# Minibinder substitutions at a helix and loop site of a 4VR protein

An isoleucine projecting from a loop marked this site on the 4-vinyl reductase 4VR domain-containing protein from Gammaproteobacteria. All structures and effects described here were computational predictions, with no experimental test behind them.

Target sequence: MQGLIFNALEEFVIKNADLSTWNTILSETDLPSGGIYTAGGRYDDSEMMALAQAVCEKLGVDQATGLEVFGKFLFGFLQTRMASVLEGRKDLFDTLENLDNTVHVNVKRLHPDAYLPFFQFEYLDTNTGYLDYRSNRKLCSLASGLIQGCADHFNSPIHLEHVECMHDGAARCRWHIKRLGD

Starting minibinder: DYARRLIDEYDRLYERIKGVSPDFFEHPLRLGEFVYRLRSSSEPPSDEEVSVLESRLKRISKAFEQFLRERQ

In silico complex, binder last:
């Protein structure tokens, strides 16, 4: 996992608690990296899983909730550092439709070693669609949070329904997404 | 006094890293708001604040030394 994602988790903890809480989490977690993550560096996914668990425990939330809230924060964090990645995207559904063919291509140009999950978006009508997600990491709650963060970025309120989940044995996650009126 | 020495050590580490790899360590060095607050305060830092700064400095220094070894 890219060091940039760990940097986002650190800032998330500082914002929702403080630097002392983050320092405590680092001291209580076995981290081969030593808990210093450079943005372009690559680190074991197990370190992220261990840190995410420790963060959720310190904040008193279950992992699904914590990952979703972090995913929403993570979208904003990435947007401030990689604003060009979404350049030319007009709204939420336009962005979701172009995740693999444009957005992820732009991310790969900035971070060639990035592992990016597979997404596919299908319109049902103007205001509804399915988003499919598949990844070896199976971070469905994080992906849900990222979708919500993207919706907030475009001021596009949505309803997400998680209709199929890889944690239930499905080949991929699927959300039904409905755009809500202003 | 000890807190001031840690702040001075942070400044020295910052300048060393900036001279070699400013972009690679940009986020690890972003203690700036924390250190600025400590430097700007007329009151001495708490024991907790000193511990945080000390621990963070040790981690960054170790990571930077490893970075230098891997580049030689």
């Amino acid at each position: 996992m890219q060091g940039l994602i760990f940097n986002a988790l650190e800032e998330f903890v500082i914002k929702n608690a403080d630097l002392s809480t983050w320092n405590t989490i680092l001291s209580e977690t076995d981290l081969p990296s030593g808990g210093i993550y450079t943005a372009g560096g690559r680190y074991d996914d197990s370190e992220m899983m261990a840190l995410a668990q420790a963060v959720c425990e310190k904040l008193g939330v279950d992992q699904a909730t914590g990952l979703e809230v972090f995913g929403k924060f993570l979208f904003g964090f990435l947007q401030t550092r990689m604003a060009s990645v979404l350049e030319g995207r007009k709204d939420l559904f336009d962005t979701l439709e172009n995740l693999d063919n444009t957005v992820h291509v732009n991310v790969k140009r900035l971070h060639p070693d990035a592992y990016l999950p597979f997404f596919q978006f299908e319109y049902l009508d103007t205001n509804t669609g399915y988003l499919d997600y598949r990844s070896n990491r199976k971070l469905c709650s994080l992906a849900s949070g990222l979708i919500q963060g993207c919706a907030d970025h475009f001021n596009s309120p949505i309803h997400l329904e998680h209709v199929e989940c890889m944690h239930d044995g499905a080949a991929r996650c699927r959300w039904h997404i409905k755009r809500l009126g202003d | 006094d000890y807190a001031r020495r840690l702040i001075d050590e942070y400044d020295r580490l910052y300048e060393r890293i900036k001279g070699v790899s400013p972009d690679f360590f940009e986020h690890p060095l972003r203690l700036g708001e924390f250190v600025y607050r400590l430097r700007s305060s007329s009151e001495p830092p708490s024991d907790e604040e000193v511990s945080v700064l000390e621990s963070r400095l040790k981690r960054i220094s170790k990571a930077f030394e490893q970075f230098l070894r891997e580049r030689q």

The 72-residue binder surrounded that isoleucine, target I36, with P28 from helix 2 and R59, I60 and A63 from helix 3. Binder F34 and V52 rested against target L19.

## The central interface and its rim

The variant P22→R/R56→Q was predicted to boost binding and became the template, the running best design on which further substitutions were made. In binder helix 3, R56 had formed a salt bridge with target E10, whereas Q56 lay against target L19 and hydrogen-bonded to target N23. Binder H27 also gained a hydrogen bond to the backbone of target Y37. Position 22 made no lasting contact in either form, so the neutral amide was the likelier cause, although it was not tested alone.

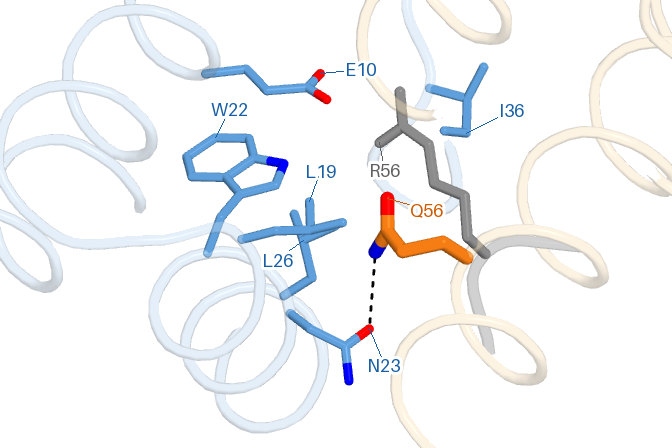
R56→Q near target E10, L19 and N23, with the old side chain gray, the new one orange and target residues blue. In every panel, a dashed line is a polar contact in that particular model; the text counts only contacts that most of the models share.

R30→K/R59→I had a strongly negative predicted effect, and the binder could no longer be placed reliably. In the template, R30 paired with target E10 and hydrogen-bonded to N7, while R59 lay across target L26 and I36 and bonded to the G34 backbone. Lysine retained the charge with fewer hydrogen-bond donors, and the isoleucine side chain offered neither, so either loss may have mattered.

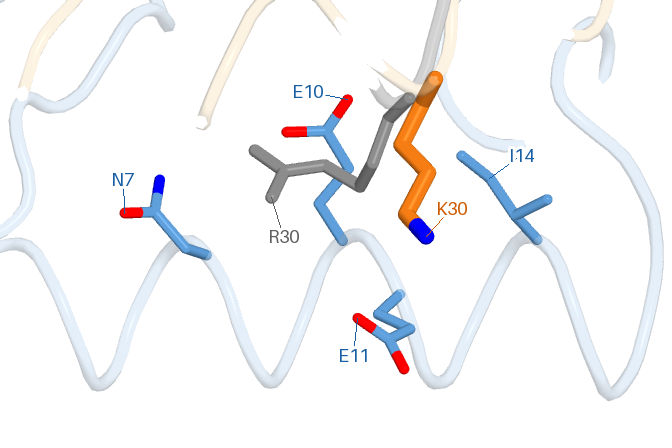
R30→K beside target N7, E10 and E11.

L31→M, in helix 2, was predicted to diminish binding. Both side chains only grazed target L19, but neighbouring binder R30 lost its hydrogen bond to target N7 and its packing against E10. The longer methionine may have shifted the helix.

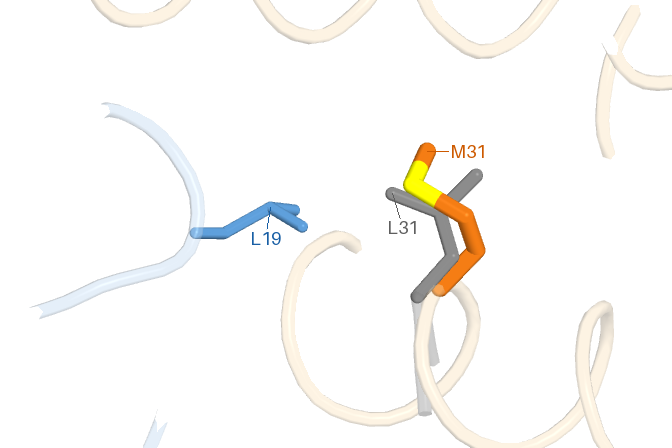
L31→M beside target L19.

For R59→S/F67→Q, the predicted effect was strongly negative, with no dependable bound arrangement. Serine was probably too short to span target L26 and I36 as arginine had. Binder F67, further along helix 3, had only brushed target T38.

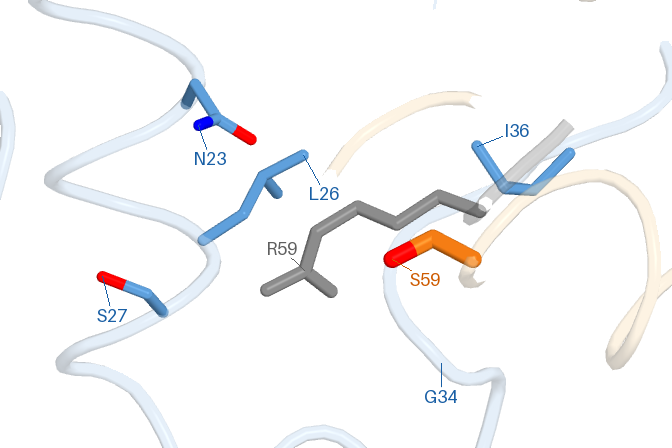
R59→S near target L26, G34 and I36.

R30→L/R59→Q was predicted to diminish binding sharply and left the complex poorly defined. Leucine could not form a salt bridge with target E10, and glutamine may have lacked the reach to bond to the target G34 backbone.

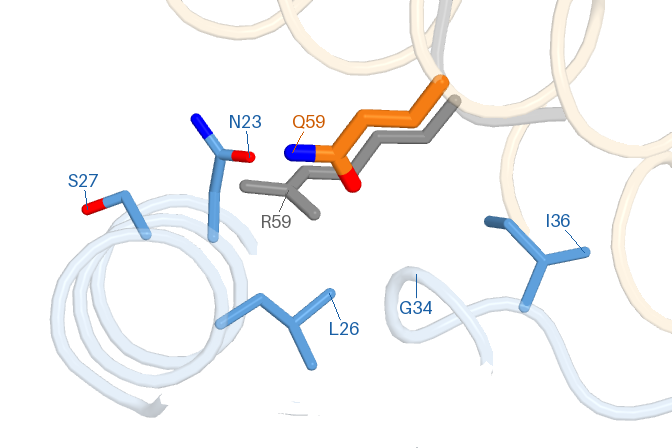
R59→Q near target L26, G34 and I36.

E26→Y/L31→Y/R59→K/I60→M had a large negative predicted effect, with no settled placement. It removed the charge pairing binder E26 with target R81 and altered side chains facing target L19 and I36. Keeping a positive charge at position 59 was insufficient in this combination.

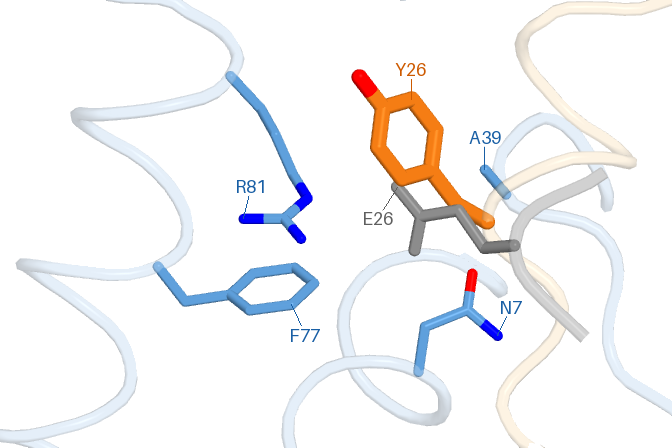
E26→Y near target N7, F77 and R81.

## The target loop from I36 to G40

F67→L left predicted binding essentially unchanged, and the template was kept. The marginal contact with target T38 disappeared, while binder D23 gained a hydrogen bond to the target G40 backbone. The aromatic ring appeared dispensable in this background.

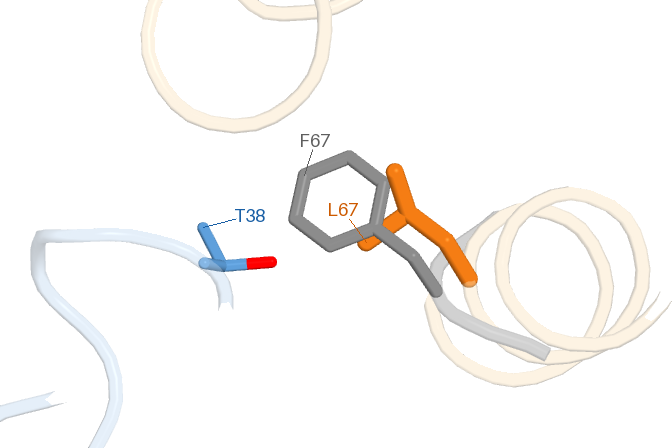
F67→L beside target T38.

The predicted effect of H27→N, in helix 2, was positive, and this variant became the template. Asparagine gave up histidine's packing against target Y37 but kept the hydrogen bond to its backbone and the contact with target I36. Binder D23 gained the bond to target G40, although R30 lost its bond to target N7 and binder E26 approached the like-charged target E11. The smaller side chain may have seated the helix better against the loop.

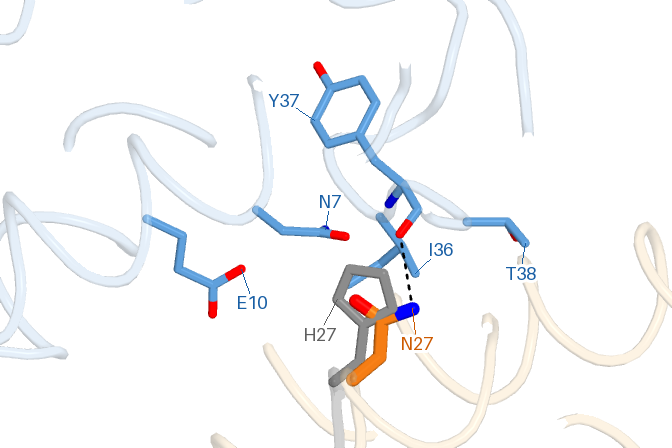
H27→N beside target I36, Y37 and T38.

Y10→F/D23→E/Q56→L/Q66→R was predicted to diminish binding greatly. Binder D23 had contacted target T38 and A39 and bonded to G40, whereas the longer glutamate only skimmed T38. Leucine at position 56 kept the contact with target L19 but lost the hydrogen bond to N23. Binder E26 also lost its salt bridge with target R81. These polar losses were plausible causes, since binder positions 10 and 66 made little or no contact.

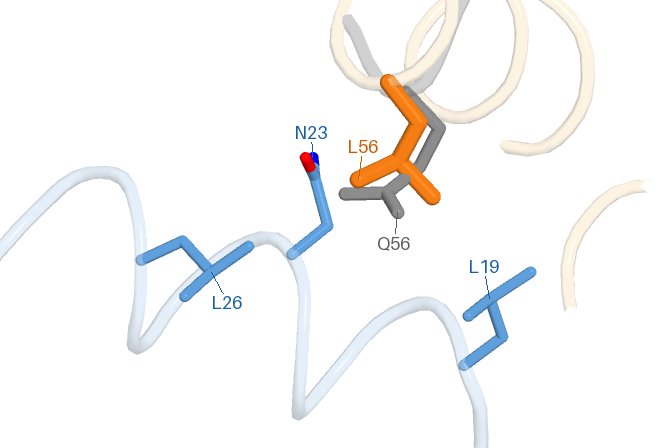
Q56→L near target L19, N23 and L26.

## The target helices around E11 and L19

E33→R/F67→A had a negative predicted effect. The new arginine in helix 2 formed a salt bridge with target E11, where glutamate had made no stable contact. However, alanine did not reach target T38, and binder D23 lost its bond to target G40. Truncating F67 may have cost more than the charge pair supplied.

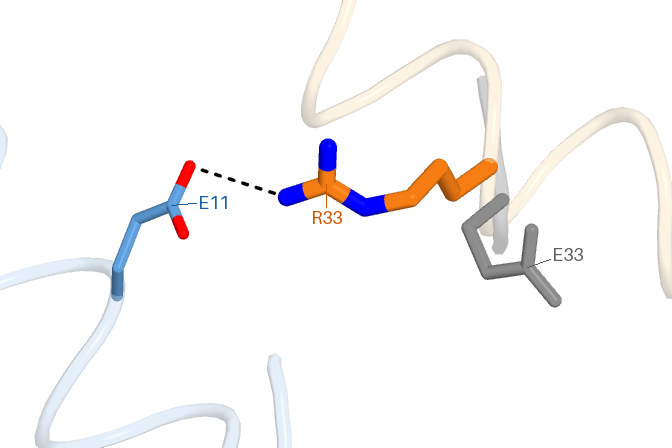
E33→R beside target E11.

Combining L31→M/F67→L was predicted to diminish binding severely. Position 31 remained at the edge of target L19, position 67 lost its light contact with target T38, and binder Q56 slipped off L19. On the previous template, these substitutions had been negative and neutral, respectively. The contacts did not explain the size of their joint effect.

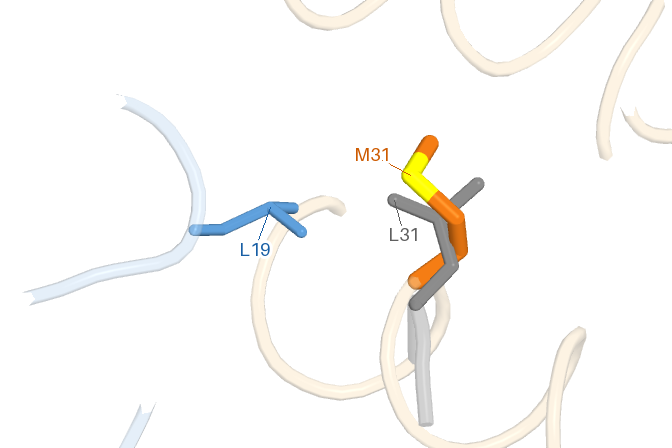
L31→M next to target L19.

The predicted effect of D23→S/F34→L was strongly negative. Serine kept none of aspartate's contacts with target T38, A39 and G40, and leucine scarcely reached target L19, against which phenylalanine had rested. Binder N27 also lost its hold on target I36 and Y37, suggesting that shortening both side chains loosened helix 2 along its length.

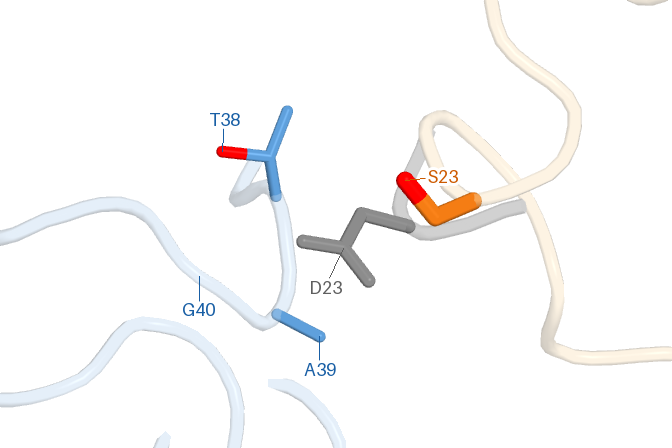
D23→S beside target T38, A39 and G40.

## Polar contacts flanking target I36

L31→I/R59→Q was predicted to diminish binding sharply, and no reliable complex emerged. Glutamine probably could not reproduce arginine's span from target L26 to the loop, while the β-branched isoleucine may have strained binder helix 2.

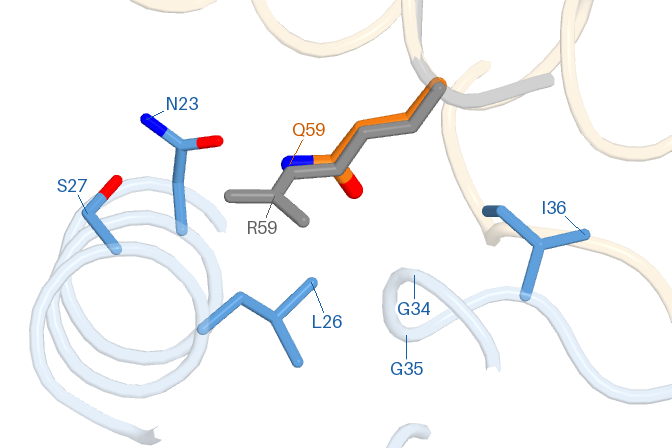
R59→Q near target L26, G34 and I36, with the variant laid onto the earlier design's pose.

For L31→H/F34→Y/R59→E/A63→E, the predicted effect was large and negative, leaving the binder's position uncertain. The glutamates replaced residues that had lain against target I36, and the other substitutions added polarity near target L19. Both hydrophobic surfaces were probably poor partners for these groups.

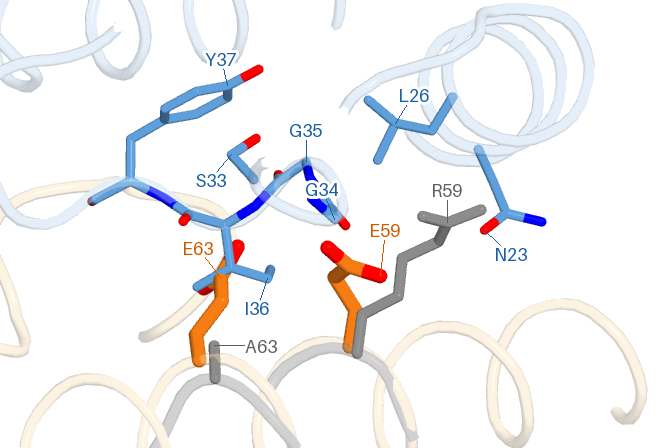
R59→E/A63→E near target L26, G34 and I36, superimposed on the earlier design's pose.

D23→T/R30→T was predicted to diminish binding greatly, with no well-defined complex even though binder R59 was intact. Threonine could not replace the salt bridge from R30 to target E10, and it may not have matched D23's fit against target T38 to G40.

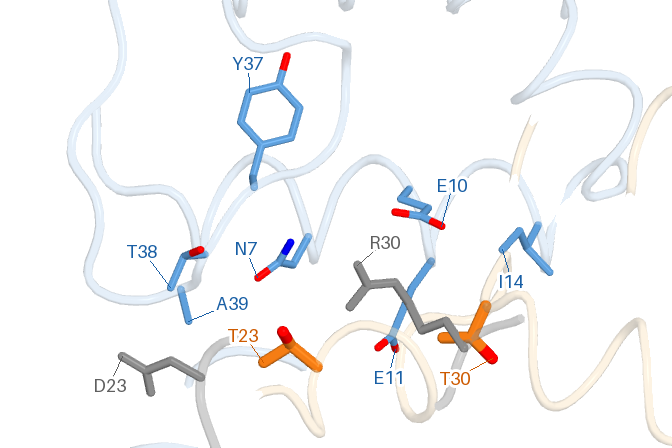
D23→T/R30→T near target N7, E10, E11 and T38, overlaid on the earlier design's pose.

Y2→R/E33→R/S51→D/S55→N was predicted to boost binding and became the template. Binder R33 again paired with target E11, now with F67 retained, and binder E26 no longer sat close to that acid. In helix 3, N55 preserved serine's hydrogen bond to target N23, while binder R59 exchanged its bond to the target G34 backbone for bonding to N23. Binder positions 2 and 51 had no persistent target contact. Better charge matching and the rearranged hydrogen bonds were both plausible contributors, but neither was isolated.

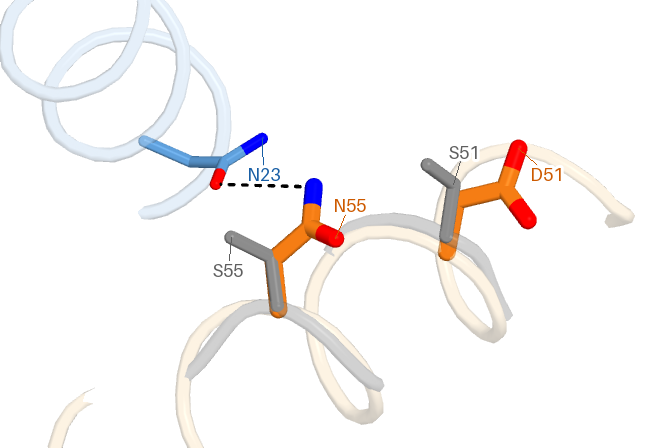
S51→D/S55→N near target N23.

E26→D/E48→Y/N55→S/R59→Q had a strongly negative predicted effect, and the binder found no reliable placement. Template R59 had hydrogen-bonded to target N23 and S27 while covering L26 and I36. Binder E48 and N55 had bonded to target S20 and N23, respectively, and binder E26 had only grazed target R81. Loss of the arginine fitted the earlier pattern, though the other substitutions may have contributed.

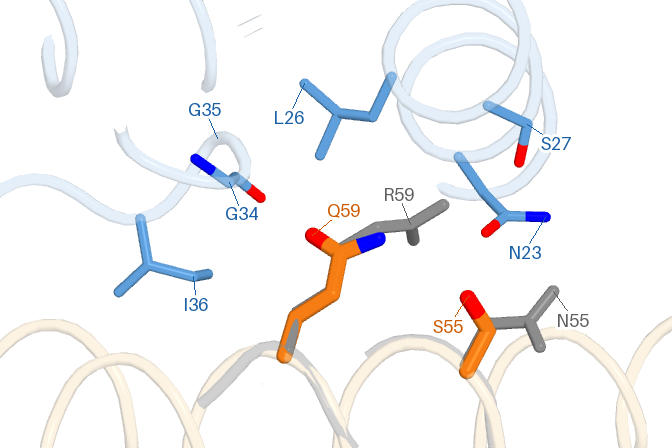
N55→S/R59→Q near target N23, L26, S27 and I36, laid onto the earlier design's pose.

## The whole interface

The best design carried Y2→R/P22→R/H27→N/E33→R/S51→D/S55→N/R56→Q. Its predicted binding was far better than that of the starting design, and its interface was modelled with confidence.

Final sequence: DRARRLIDEYDRLYERIKGVSRDFFENPLRLGRFVYRLRSSSEPPSDEEVDVLENQLKRISKAFEQFLRERQ

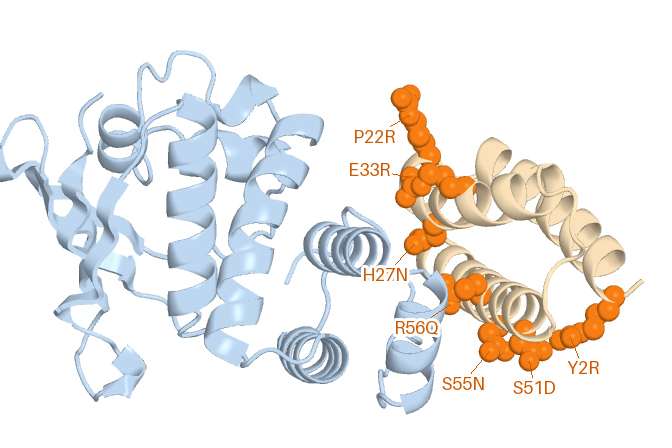
The final complex, with the target pale blue, the binder pale orange and side chains that differ from the start shown as orange spheres.

The predictions favored a binder that covered target I36 with nonpolar surface from F24, I60 and A63, and target L19 with F34 and V52. Arginine at binder position 59 appeared central, combining a long packing surface with hydrogen bonds to target N23 and S27. Every variant that replaced it lost a defined complex, although each also carried other substitutions.

Along the target loop, the predictions favored short polar side chains able to bond to the backbone, namely binder D23 and N27. Only N27 had its benefit shown by a single substitution. Opposite the acidic target residues E10 and E11, the best design placed arginines at positions 30 and 33, and near target N23 and L19 it placed neutral amides at 55 and 56.

The predictions disfavored methionine at binder position 31, as well as combinations that replaced R59, R30 or D23, shrank F34, or set acids against target I36. Binder F67 tolerated leucine alone, but every combination that altered it was predicted to diminish binding.